Designing a nanobody against a RelE/ParE family toxin from Brevundimonas

The target is a type II toxin-antitoxin system RelE/ParE family toxin from Brevundimonas, and the binder is a nanobody, with residues numbered sequentially along each chain.

Target sequence: MKVIVTPVAQADLRRLGQFLVAKSPRAARRAVNLIEEALISLQEMPDRTPIREDGIRELMVRFGAGGYVARYRVMADHVIVLRIFHMREDR

Starting nanobody: QVQLVESGGGLVQAEGSLRLSCLVSGDIGSLNALGWYRQAPGKQREFVARILSGGGTKYADSVRGRFTISKDNSKKTLYLQMGSLQPEDTAVYYCRLLLSGDYWGQGTQVTVSS

Structure prediction before any mutation:
């Protein structure tokens, strides 16, 4: 199963990484790597997470005391990652 | 319209070294993962190594310590430095782009003779 990250979700990840780089470039690299590995993991068993609404699913990625959420949808031949945000941004 | 073009394959003696290159052209976005896969005759394609936007790397156990993946963003080129090559490394090696899309190169043959 292919995993495709939308331009909006790519911008989300850049924003999250840049927020951390001001505090610790090493932490920013670790967070980005962790998120990217989690997204690649969706190549297999992408329907392992609960559906939130309208076929949208959420993948939790723990980092330090908090973490990140990737919102995605499973399509016929690929997974599409729609948004990536920090758990404290979830409203 | 992304294209991936591998080069650097060839015939090499066991314990030798090769460096594979993959030139990436087209609009690949800023978020991407680049990797190497290989397929030996009669076997399924297998993961070799990948490198992430954040610089993290991952290797198959069979190549860990012998192969090094790297990239040069200014040249849009992915590399695989292969050392201590063995006949079991004989395969067609493919470059793959992930995350911003999913694209494969056409492959380059590596043949390791004993």
């Amino acid at each position: 199963m292919k995993v495709i990250v939308t331009p909006v979700a790519q911008a989300d990840l850049r924003r999250l990484g840049q927020f951390l780089v001001a505090k610790s470039p090493r932490a920013a690299r670790r967070a980005v790597n962790l998120i990217e590995e989690a997204l690649i993991s969706l190549q297999e068993m992408p329907d392992r997470t609960p559906i939130r609404e309208d076929g949208i699913r959420e993948l939790m990625v723990r980092f330090g005391a908090g973490g990140y959420v990737a919102r995605y949808r499973v399509m016929a031949d690929h997974v599409i990652v729609l948004r990536i945000f920090h758990m404290r941004e979830d409203r | 319209q992304v294209q991936l073009v591998e080069s650097g394959g060839g015939l090499v003696q066991a314990e030798g070294s090769l460096r594979l290159s993959c030139l990436v052209s087209g609009d690949i976005g800023s978020l991407n993962a680049l990797g190497w896969y290989r397929q030996a005759p009669g076997k399924q394609r297998e993961f070799v190594a990948r490198i992430l936007s954040g610089g993290g790397t991952k290797y198959a156990d069979s190549v860990r310590g012998r192969f090094t993946i790297s990239k040069d963003n200014s040249k849009k080129t992915l590399y695989l430095q292969m050392g201590s090559l063995q006949p079991e490394d004989t395969a067609v090696y493919y470059c793959r782009l992930l995350l911003s899309g999913d694209y494969w190169g056409q492959g380059t043959q590596v043949t390791v003779s004993s």

Every structure and every change in binding described here was computed, and none was measured in the laboratory.

The first candidate combined G54I and G101T. In the parent, G54 in CDR2 made a hydrogen bond through its backbone to the target's E36, while G101 in CDR3 only grazed the target's I4. The pair was predicted to impair binding, so the starting design remained the parent. I54 gained contact with R29, V32 and N33 but gave up the hydrogen bond to E36, and T101 still only grazed I4. Nearby, S30 lost its contact with R14, and G56 lost its backbone hydrogen bond to N33. The lost polar contacts may have cost more than the new greasy surface returned, though the two mutations were not separated.

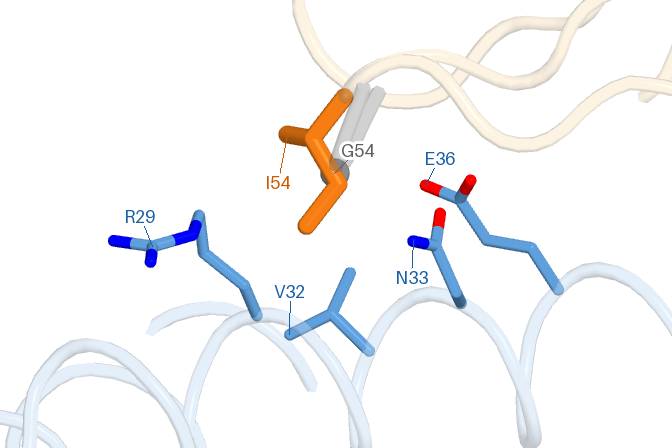
Close-up of G54I, with the old side chain in gray, the new one in orange, and the target's R29, V32, N33 and E36 in blue. Only one of the repeated predictions is pictured each time, with dashes for its possible hydrogen bonds; the description keeps to bonds found in a majority of the models.

Next came a single mutation, L31M, in CDR1. L31 sat against the target's V5, Q10 and L13. By the model, the methionine version was more likely to bind, and it became the parent. M31 kept all three of those neighbors and added E36, L39 and I84. Methionine's longer, flexible side chain probably let it reach more of the surface while staying hydrophobic.

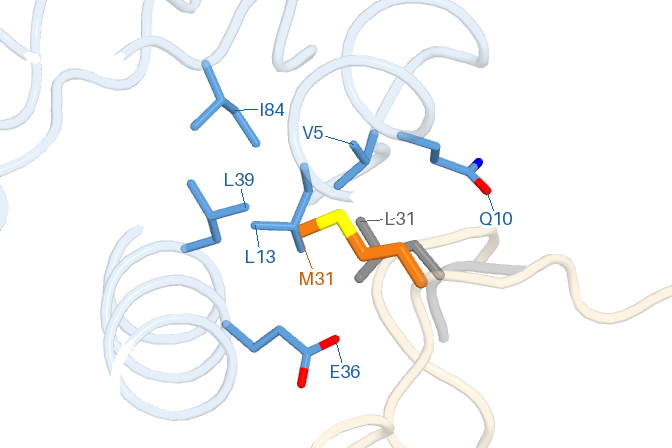
Close-up of L31M beside the target's V5, Q10, L13, E36, L39 and I84.

L99V and G101S were then tried together in CDR3. L99 paired backbone to backbone with the target's V5 through a hydrogen bond, and its side chain lay against V5, E36 and I40. G101 brushed V3 and I4. This candidate ranked far worse in the predictions, and the parent was kept. V99 touched only L39 and I40, without the hydrogen bond to V5, and S101 had no lasting contact. S30 lost a hydrogen bond to R14, and M31 pulled away from E36 and I84. Valine is shorter than leucine and may fill this spot less well, but G101S could have contributed.

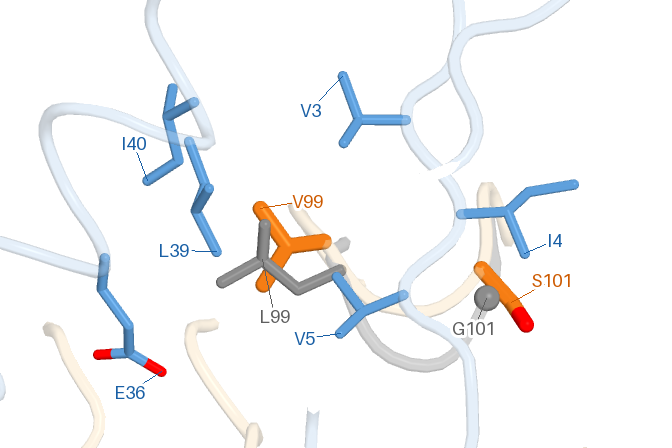
Close-up of L99V and G101S near the target's V3, I4, V5, E36, L39 and I40.

The following candidate changed L99 again, this time to isoleucine, along with G56L in CDR2. G56 made a backbone hydrogen bond to N33, and L99 had the contacts just described. The double mutant was expected to be a much weaker binder, so the parent did not change. L56 touched N33 without the hydrogen bond. I99 met V3 and I40 but lost the backbone pairing with V5. L98 gained a backbone hydrogen bond to Q43, while M31 lost L39 and I84, and R50 lost I40. Isoleucine is as greasy as leucine, so side-chain shape may matter at position 99, although G56L clouds the comparison.

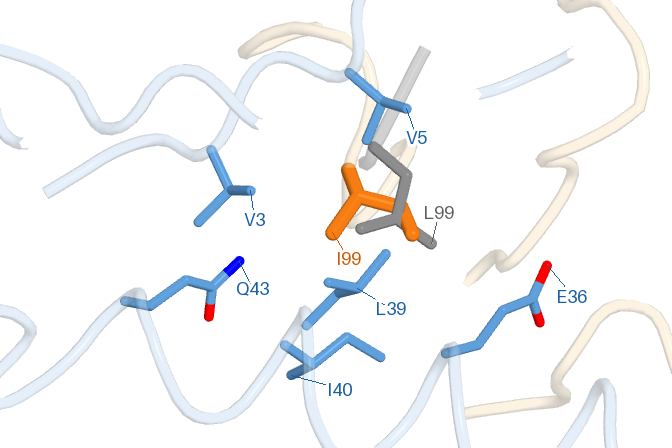
Close-up of L99I with the target's V3, V5, E36, L39, I40 and Q43.

M31G and D102G made up another candidate. M31 covered V5, Q10, L13, E36, L39 and I84, and D102 in CDR3 rested against K2. The model ranked this version worse, and the parent stayed in place. G31 merely grazed E36, and G102 had no steady contact. L99 picked up V3, but R50 lost I40, and L52 lost E36 and E37. Glycine has no side chain to replace either the greasy methionine or the negatively charged aspartate, which probably explains much of the loss, without showing which mutation cost more.

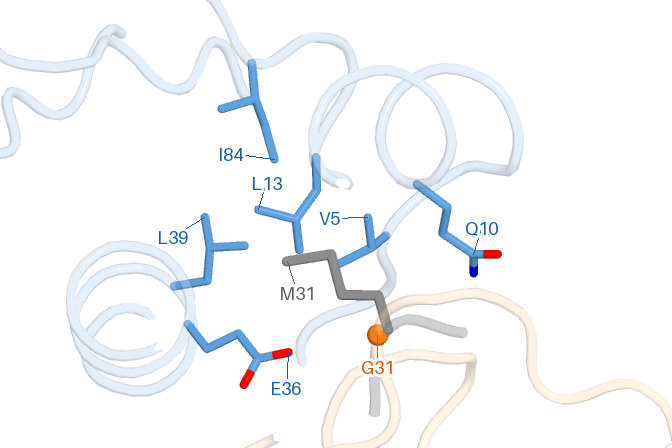
Close-up of M31G and the target's V5, Q10, L13, E36, L39 and I84.

L52N was tested alone in CDR2, where L52 lay against N33, E36 and E37. Its predicted binding was about the same as the parent's, and it was not carried forward. N52 formed hydrogen bonds to N33 and E37 and still touched E36, while S30 lost its contact with R14. Asparagine seems to have traded greasy contact for polar contact with little net effect.

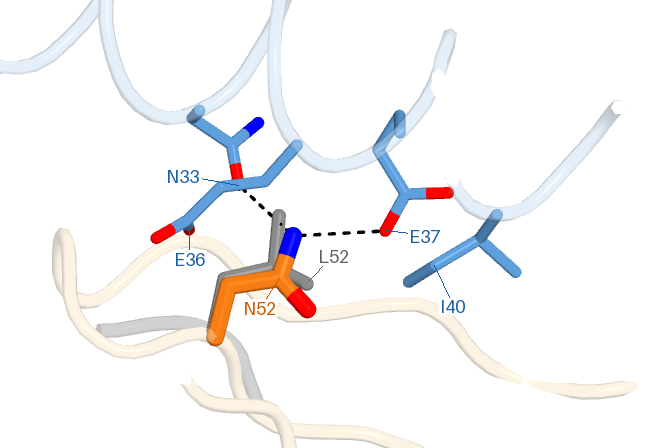
Close-up of L52N beside the target's N33, E36, E37 and I40.

Four mutations came together in the next candidate: R50Y, L52I, G54R and G101L. R50 in CDR2 formed a salt bridge with E37 and lay against I40. L52 touched N33, E36 and E37, G54 skimmed the helix residues R29, V32, N33 and E36, and G101 brushed V3 and I4. By the model, this combination was far less likely to bind, and the parent was retained. The placement of the variant was too uncertain for its new contacts to be read. Losing the positive charge opposite E37 is one plausible cause, but nothing here singles it out.

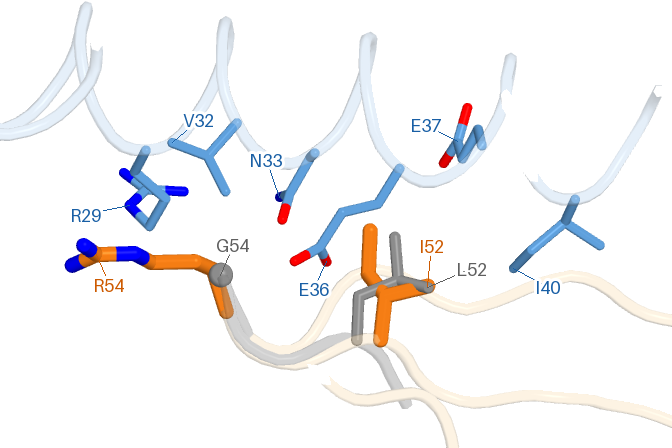
Close-up of L52I and G54R with the target's R29, V32, N33, E36, E37 and I40.

Another set of four followed: M31G, A33Y, G54V and L98F. M31 still had its broad greasy contact, A33 in CDR1 grazed I40, G54 skimmed the helix, and L98 in CDR3 grazed I40 and Q43. The group was predicted to impair binding, and the parent held its place. Several new contacts did appear. Y33 made a hydrogen bond to E36 and lay against it, V54 touched V32 and N33, F98 met I40, and G31 formed a backbone hydrogen bond to Q10. L52 exchanged N33 for I40, L99 exchanged E36 for V3, and G56 lost its hydrogen bond to N33. The absent side chain at position 31 may have outweighed these gains, an inference that the other three mutations leave open.

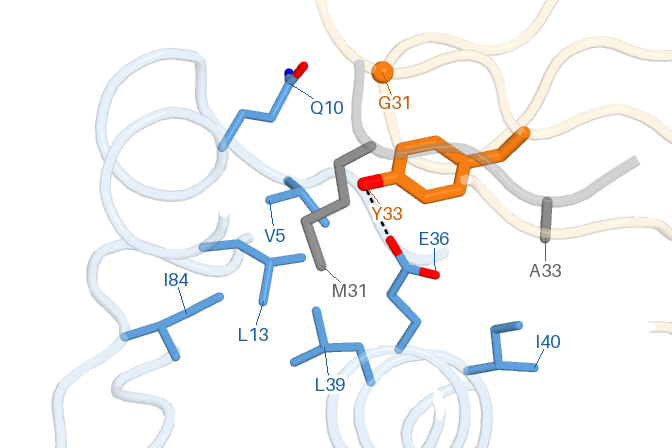
Close-up of M31G and A33Y near the target's V5, Q10, L13, E36, L39, I40 and I84.

S53D, L98P, L99F and D102T were combined next. S53 in CDR2 made two hydrogen bonds to E36, one through its backbone and one through its side chain. L98 grazed I40 and Q43, L99 held V5 by its backbone pairing, and D102 touched K2. This candidate ranked worse in the predictions, so the parent carried on. F99 kept the pairing with V5 and touched V5, E36, L39 and I40, and T102 still met K2. P98 only brushed V3. D53 kept the backbone hydrogen bond to E36 but placed a second negative charge beside it. M31 lost L39 and I84, and L52 lost E36. Repulsion between D53 and E36 is a likely contributor, though not an isolated one.

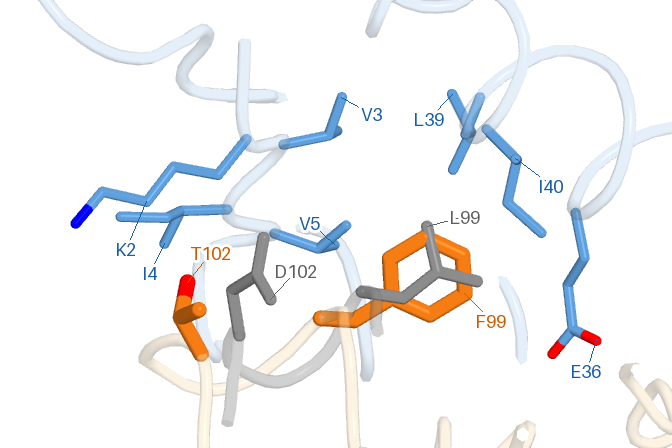
Close-up of L99F and D102T with the target's K2, V3, I4, V5, E36, L39 and I40.

The candidate after that carried L52G, G54L, G56T and S100Y. L52 lay against N33, E36 and E37, G54 skimmed the helix, G56 made its backbone hydrogen bond to N33, and S100 in CDR3 only brushed V5 and Q10. Together they were predicted to improve binding, and all four entered the new parent. Y100 covered V5, Q10, L13 and E36 and formed a hydrogen bond to E36. L54 settled against A28, R29 and V32, T56 touched N33, and G52 just grazed E36. K58 gained a salt bridge with E37, and L99 added V3. In exchange, S30 lost both its hydrogen bond and its contact with R14, and M31 lost V5. A large aromatic side chain with a hydroxyl group suits a patch that is part greasy and part polar, so Y100 probably helped, but the credit belongs to the group.

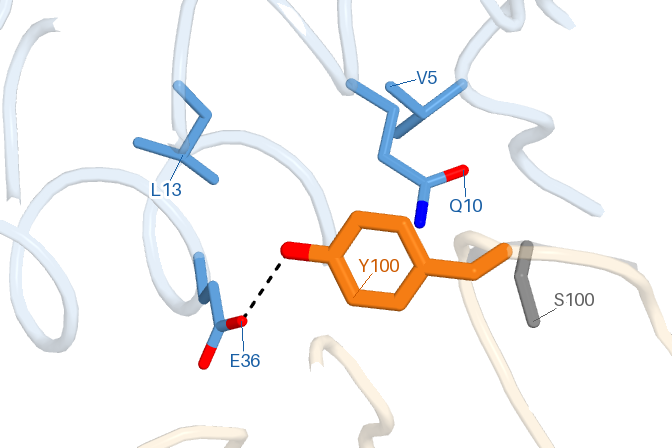
Close-up of S100Y beside the target's V5, Q10, L13 and E36.

M31L, L54F, K58N and L99P were introduced together into this parent. M31 now sat against Q10, L13 and R14, L54 against A28, R29 and V32, and K58 bridged to E37. L99 touched V3, V5, E36, L39 and I40 while pairing with V5. The result was expected to be a far weaker binder, and the parent remained. The model could not settle on a reliable arrangement, so the contacts explain nothing directly. Proline restricts the backbone, which could disturb the pairing at position 99, and K58N removes a positive charge near E37, but the causes cannot be separated.

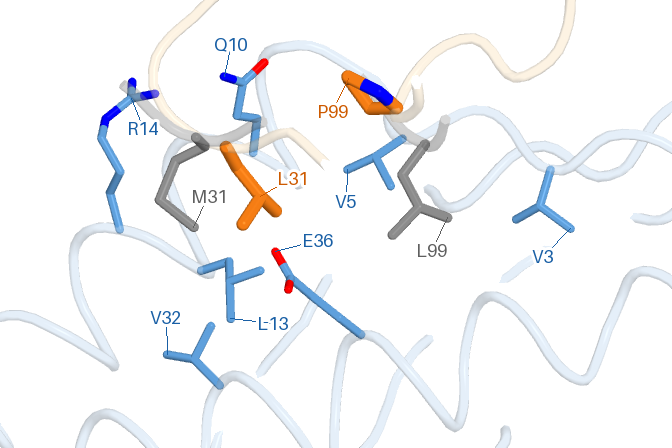
Close-up of L99P and M31L, with the variant laid onto the parent's pose, near the target's V3, V5, Q10, L13, R14, V32 and E36.

D102Q was a single mutation at the residue resting against K2. By the model it was far less likely to bind, and the parent was kept. Q102 only skimmed M1 and K2, and the neighboring Y100 lost V5 as well as both its contact with E36 and its hydrogen bond there. Glutamine is polar but uncharged, so the loss of a negative charge beside K2 is the likely starting point. Why the effect was so large is less clear from the contacts.

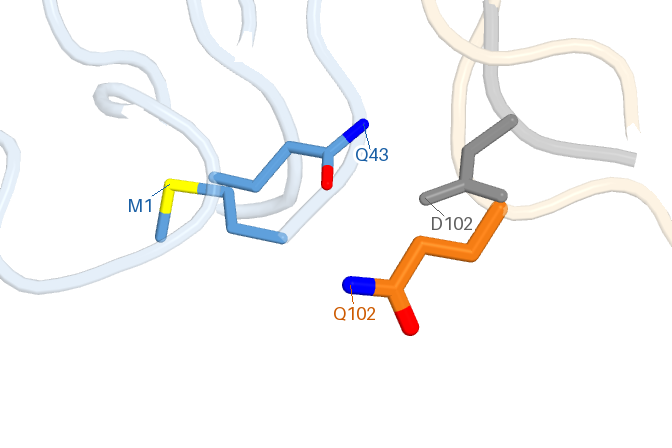
Close-up of D102Q, with the old binder laid onto the new pose, and the target's M1 and Q43.

The next four mutations were R50S, G52V, S53I and L98V. R50 held E37 by a salt bridge and touched I40, G52 grazed E36, S53 made its two hydrogen bonds to E36, and L98 grazed I40. The set ranked far worse in the predictions, leaving the parent unchanged. Again the modelled placement was not dependable enough to describe new contacts. R50S removes a positive charge and S53I a polar side chain, both facing acidic residues, so either could have hurt.

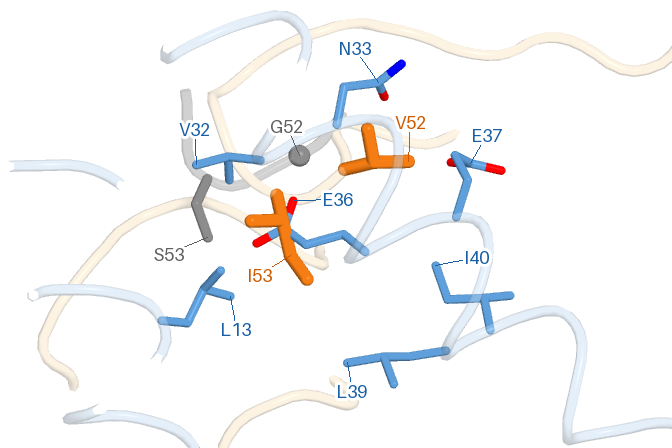
Close-up of S53I and G52V, with the variant laid onto the parent's pose, near the target's L13, V32, N33, E36, E37, L39 and I40.

L99N and D102K were paired in another candidate, replacing the leucine that lay among V3, V5, E36, L39 and I40 and the aspartate against K2. Binding was predicted to be greatly impaired, and the parent was not replaced. The whole binder shifted on the target. N99 paired with V3 through the backbone, and its side chain also formed a hydrogen bond to V3's backbone, while K102 had no steady contact. S30 gained a hydrogen bond to the backbone of V5, and M31 gained V5 and E36 but lost L13. R50 lost I40, and L54 lost R29. A polar side chain in a largely greasy pocket and a positive charge brought toward K2 both look unfavorable, and the two effects are mixed here.

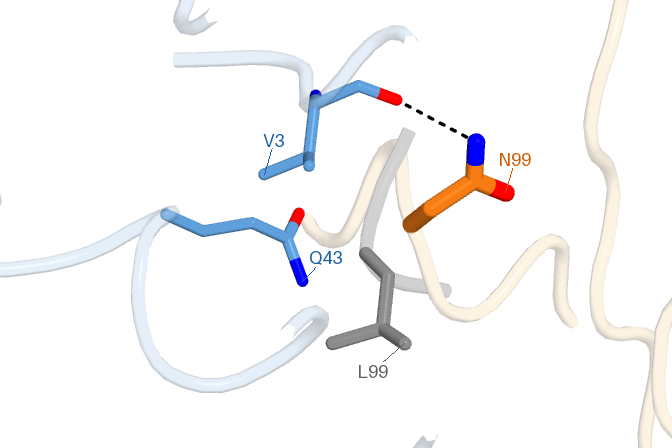
Close-up of L99N, with the old binder laid onto the new pose, and the target's V3 and Q43.

M31L and A33V then changed CDR1 together. M31 touched Q10, L13 and R14, and A33 had no lasting contact. This version was predicted to be a stronger binder and became the parent. L31, the residue found in the starting design, kept the same three neighbors, and V33 now lay against E36. The larger side chain of valine probably supplied the useful extra contact, although M31L was not tested separately in this setting.

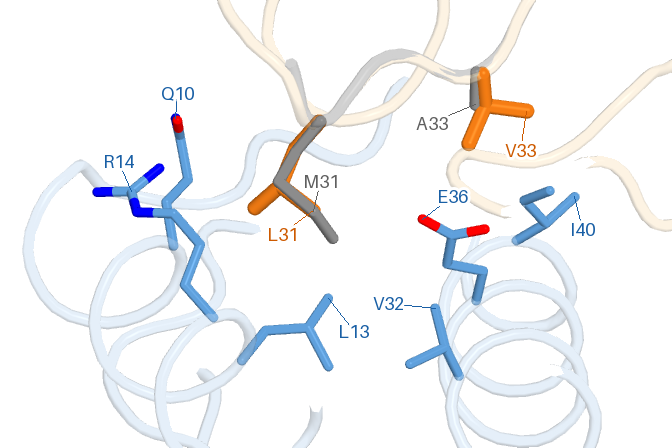
Close-up of M31L and A33V with the target's Q10, L13, R14, V32, E36 and I40.

L99D was tried on its own, at the leucine surrounded by V3, V5, E36, L39 and I40 and paired with V5. The model ranked it far worse, and the parent stood. No trustworthy arrangement emerged from which to read contacts. A negative charge placed among greasy residues and close to E36 is a reasonable explanation.

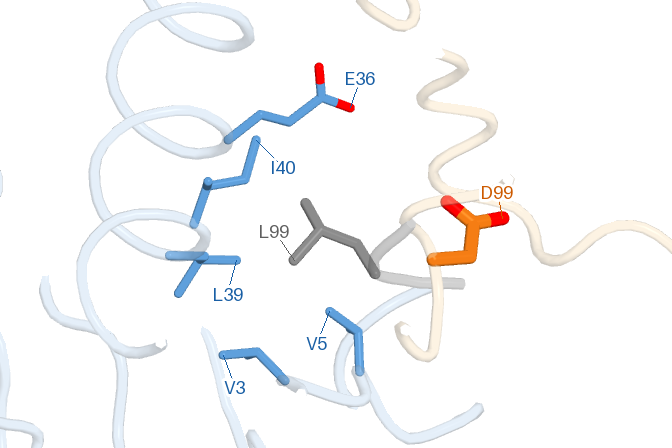
Close-up of L99D, with the variant laid onto the parent's pose, near the target's V3, V5, E36, L39 and I40.

R50E and R96Y replaced two arginines at once. R50 bridged to E37 and touched I40, while R96 in CDR3 made a hydrogen bond to Q43. The double mutant was expected to bind far more weakly, so the parent was retained. Its position on the target could not be modelled with confidence. R50E turns an attraction to E37 into a likely repulsion, but the share due to R96Y is unknown.

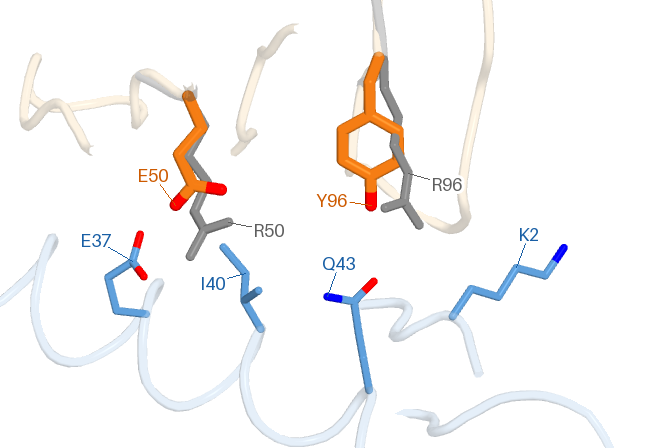
Close-up of R50E and R96Y, with the variant laid onto the parent's pose, and the target's K2, E37, I40 and Q43.

V33D was a single mutation at the valine resting against E36. By the model it was far less likely to bind, and it was not adopted. D33 sat close to E36 with the same negative charge, and Y100 lost its contact with E36. Repulsion between the two acids is the simplest reading.

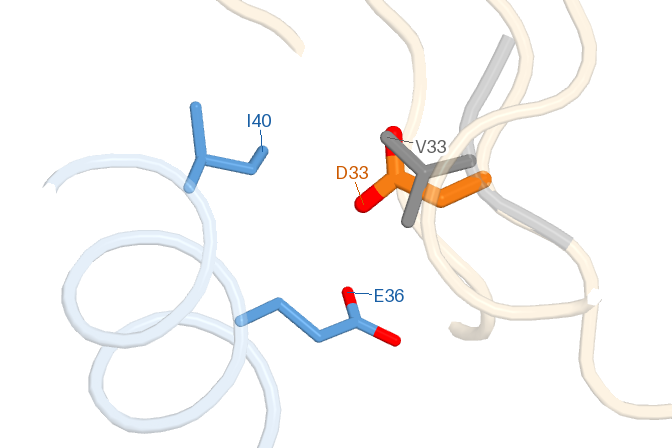
Close-up of V33D beside the target's E36 and I40.

The best design overall was therefore the parent that carried L31 and V33, and it was predicted to be a far stronger binder than the starting nanobody. It differs from the start by A33V, L52G, G54L, G56T and S100Y.

Final nanobody: QVQLVESGGGLVQAEGSLRLSCLVSGDIGSLNVLGWYRQAPGKQREFVARIGSLGTTKYADSVRGRFTISKDNSKKTLYLQMGSLQPEDTAVYYCRLLLYGDYWGQGTQVTVSS

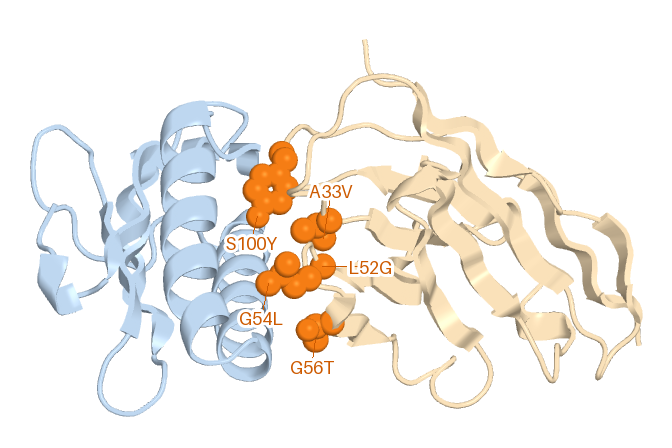
The whole final complex, with the target in pale blue, the binder in pale orange, and the side chains that differ from the start shown as orange spheres.

Taken together, the predictions favor a binder that presents a greasy core ringed by well-placed charges. Position 99 carries much of the interface and favors leucine, which fits among the target's V3, V5, L39 and I40 while its backbone pairs with V5. Aspartate alone was heavily penalized there, and valine, isoleucine, asparagine, proline and phenylalanine appeared only in losing combinations. Position 31 favors a hydrophobic side chain, with leucine or methionine preferred according to the setting, and glycine appeared only in weaker candidates. Position 33 favors a modest greasy residue such as valine and not an acid.

The target's E36 and E37 call for positive or neutral polar partners. R50 and K58 are best kept, since every candidate that replaced either fared much worse, though always alongside other mutations. S53 is also best left alone, with the same doubt. Y100 suits the mixed patch of V5, Q10, L13 and E36. Near K2, D102 is favored, and even the uncharged glutamine was costly. R96 is worth keeping for Q43, on thinner evidence.

Position 52 is more forgiving, as asparagine changed little and glycine was part of an improved group. Leucine at 54 and threonine at 56 are supported only as members of that group, and other greasy residues at 54 appeared in losing sets. The clearest things to avoid are new negative charges near E36 and a charged side chain at position 99.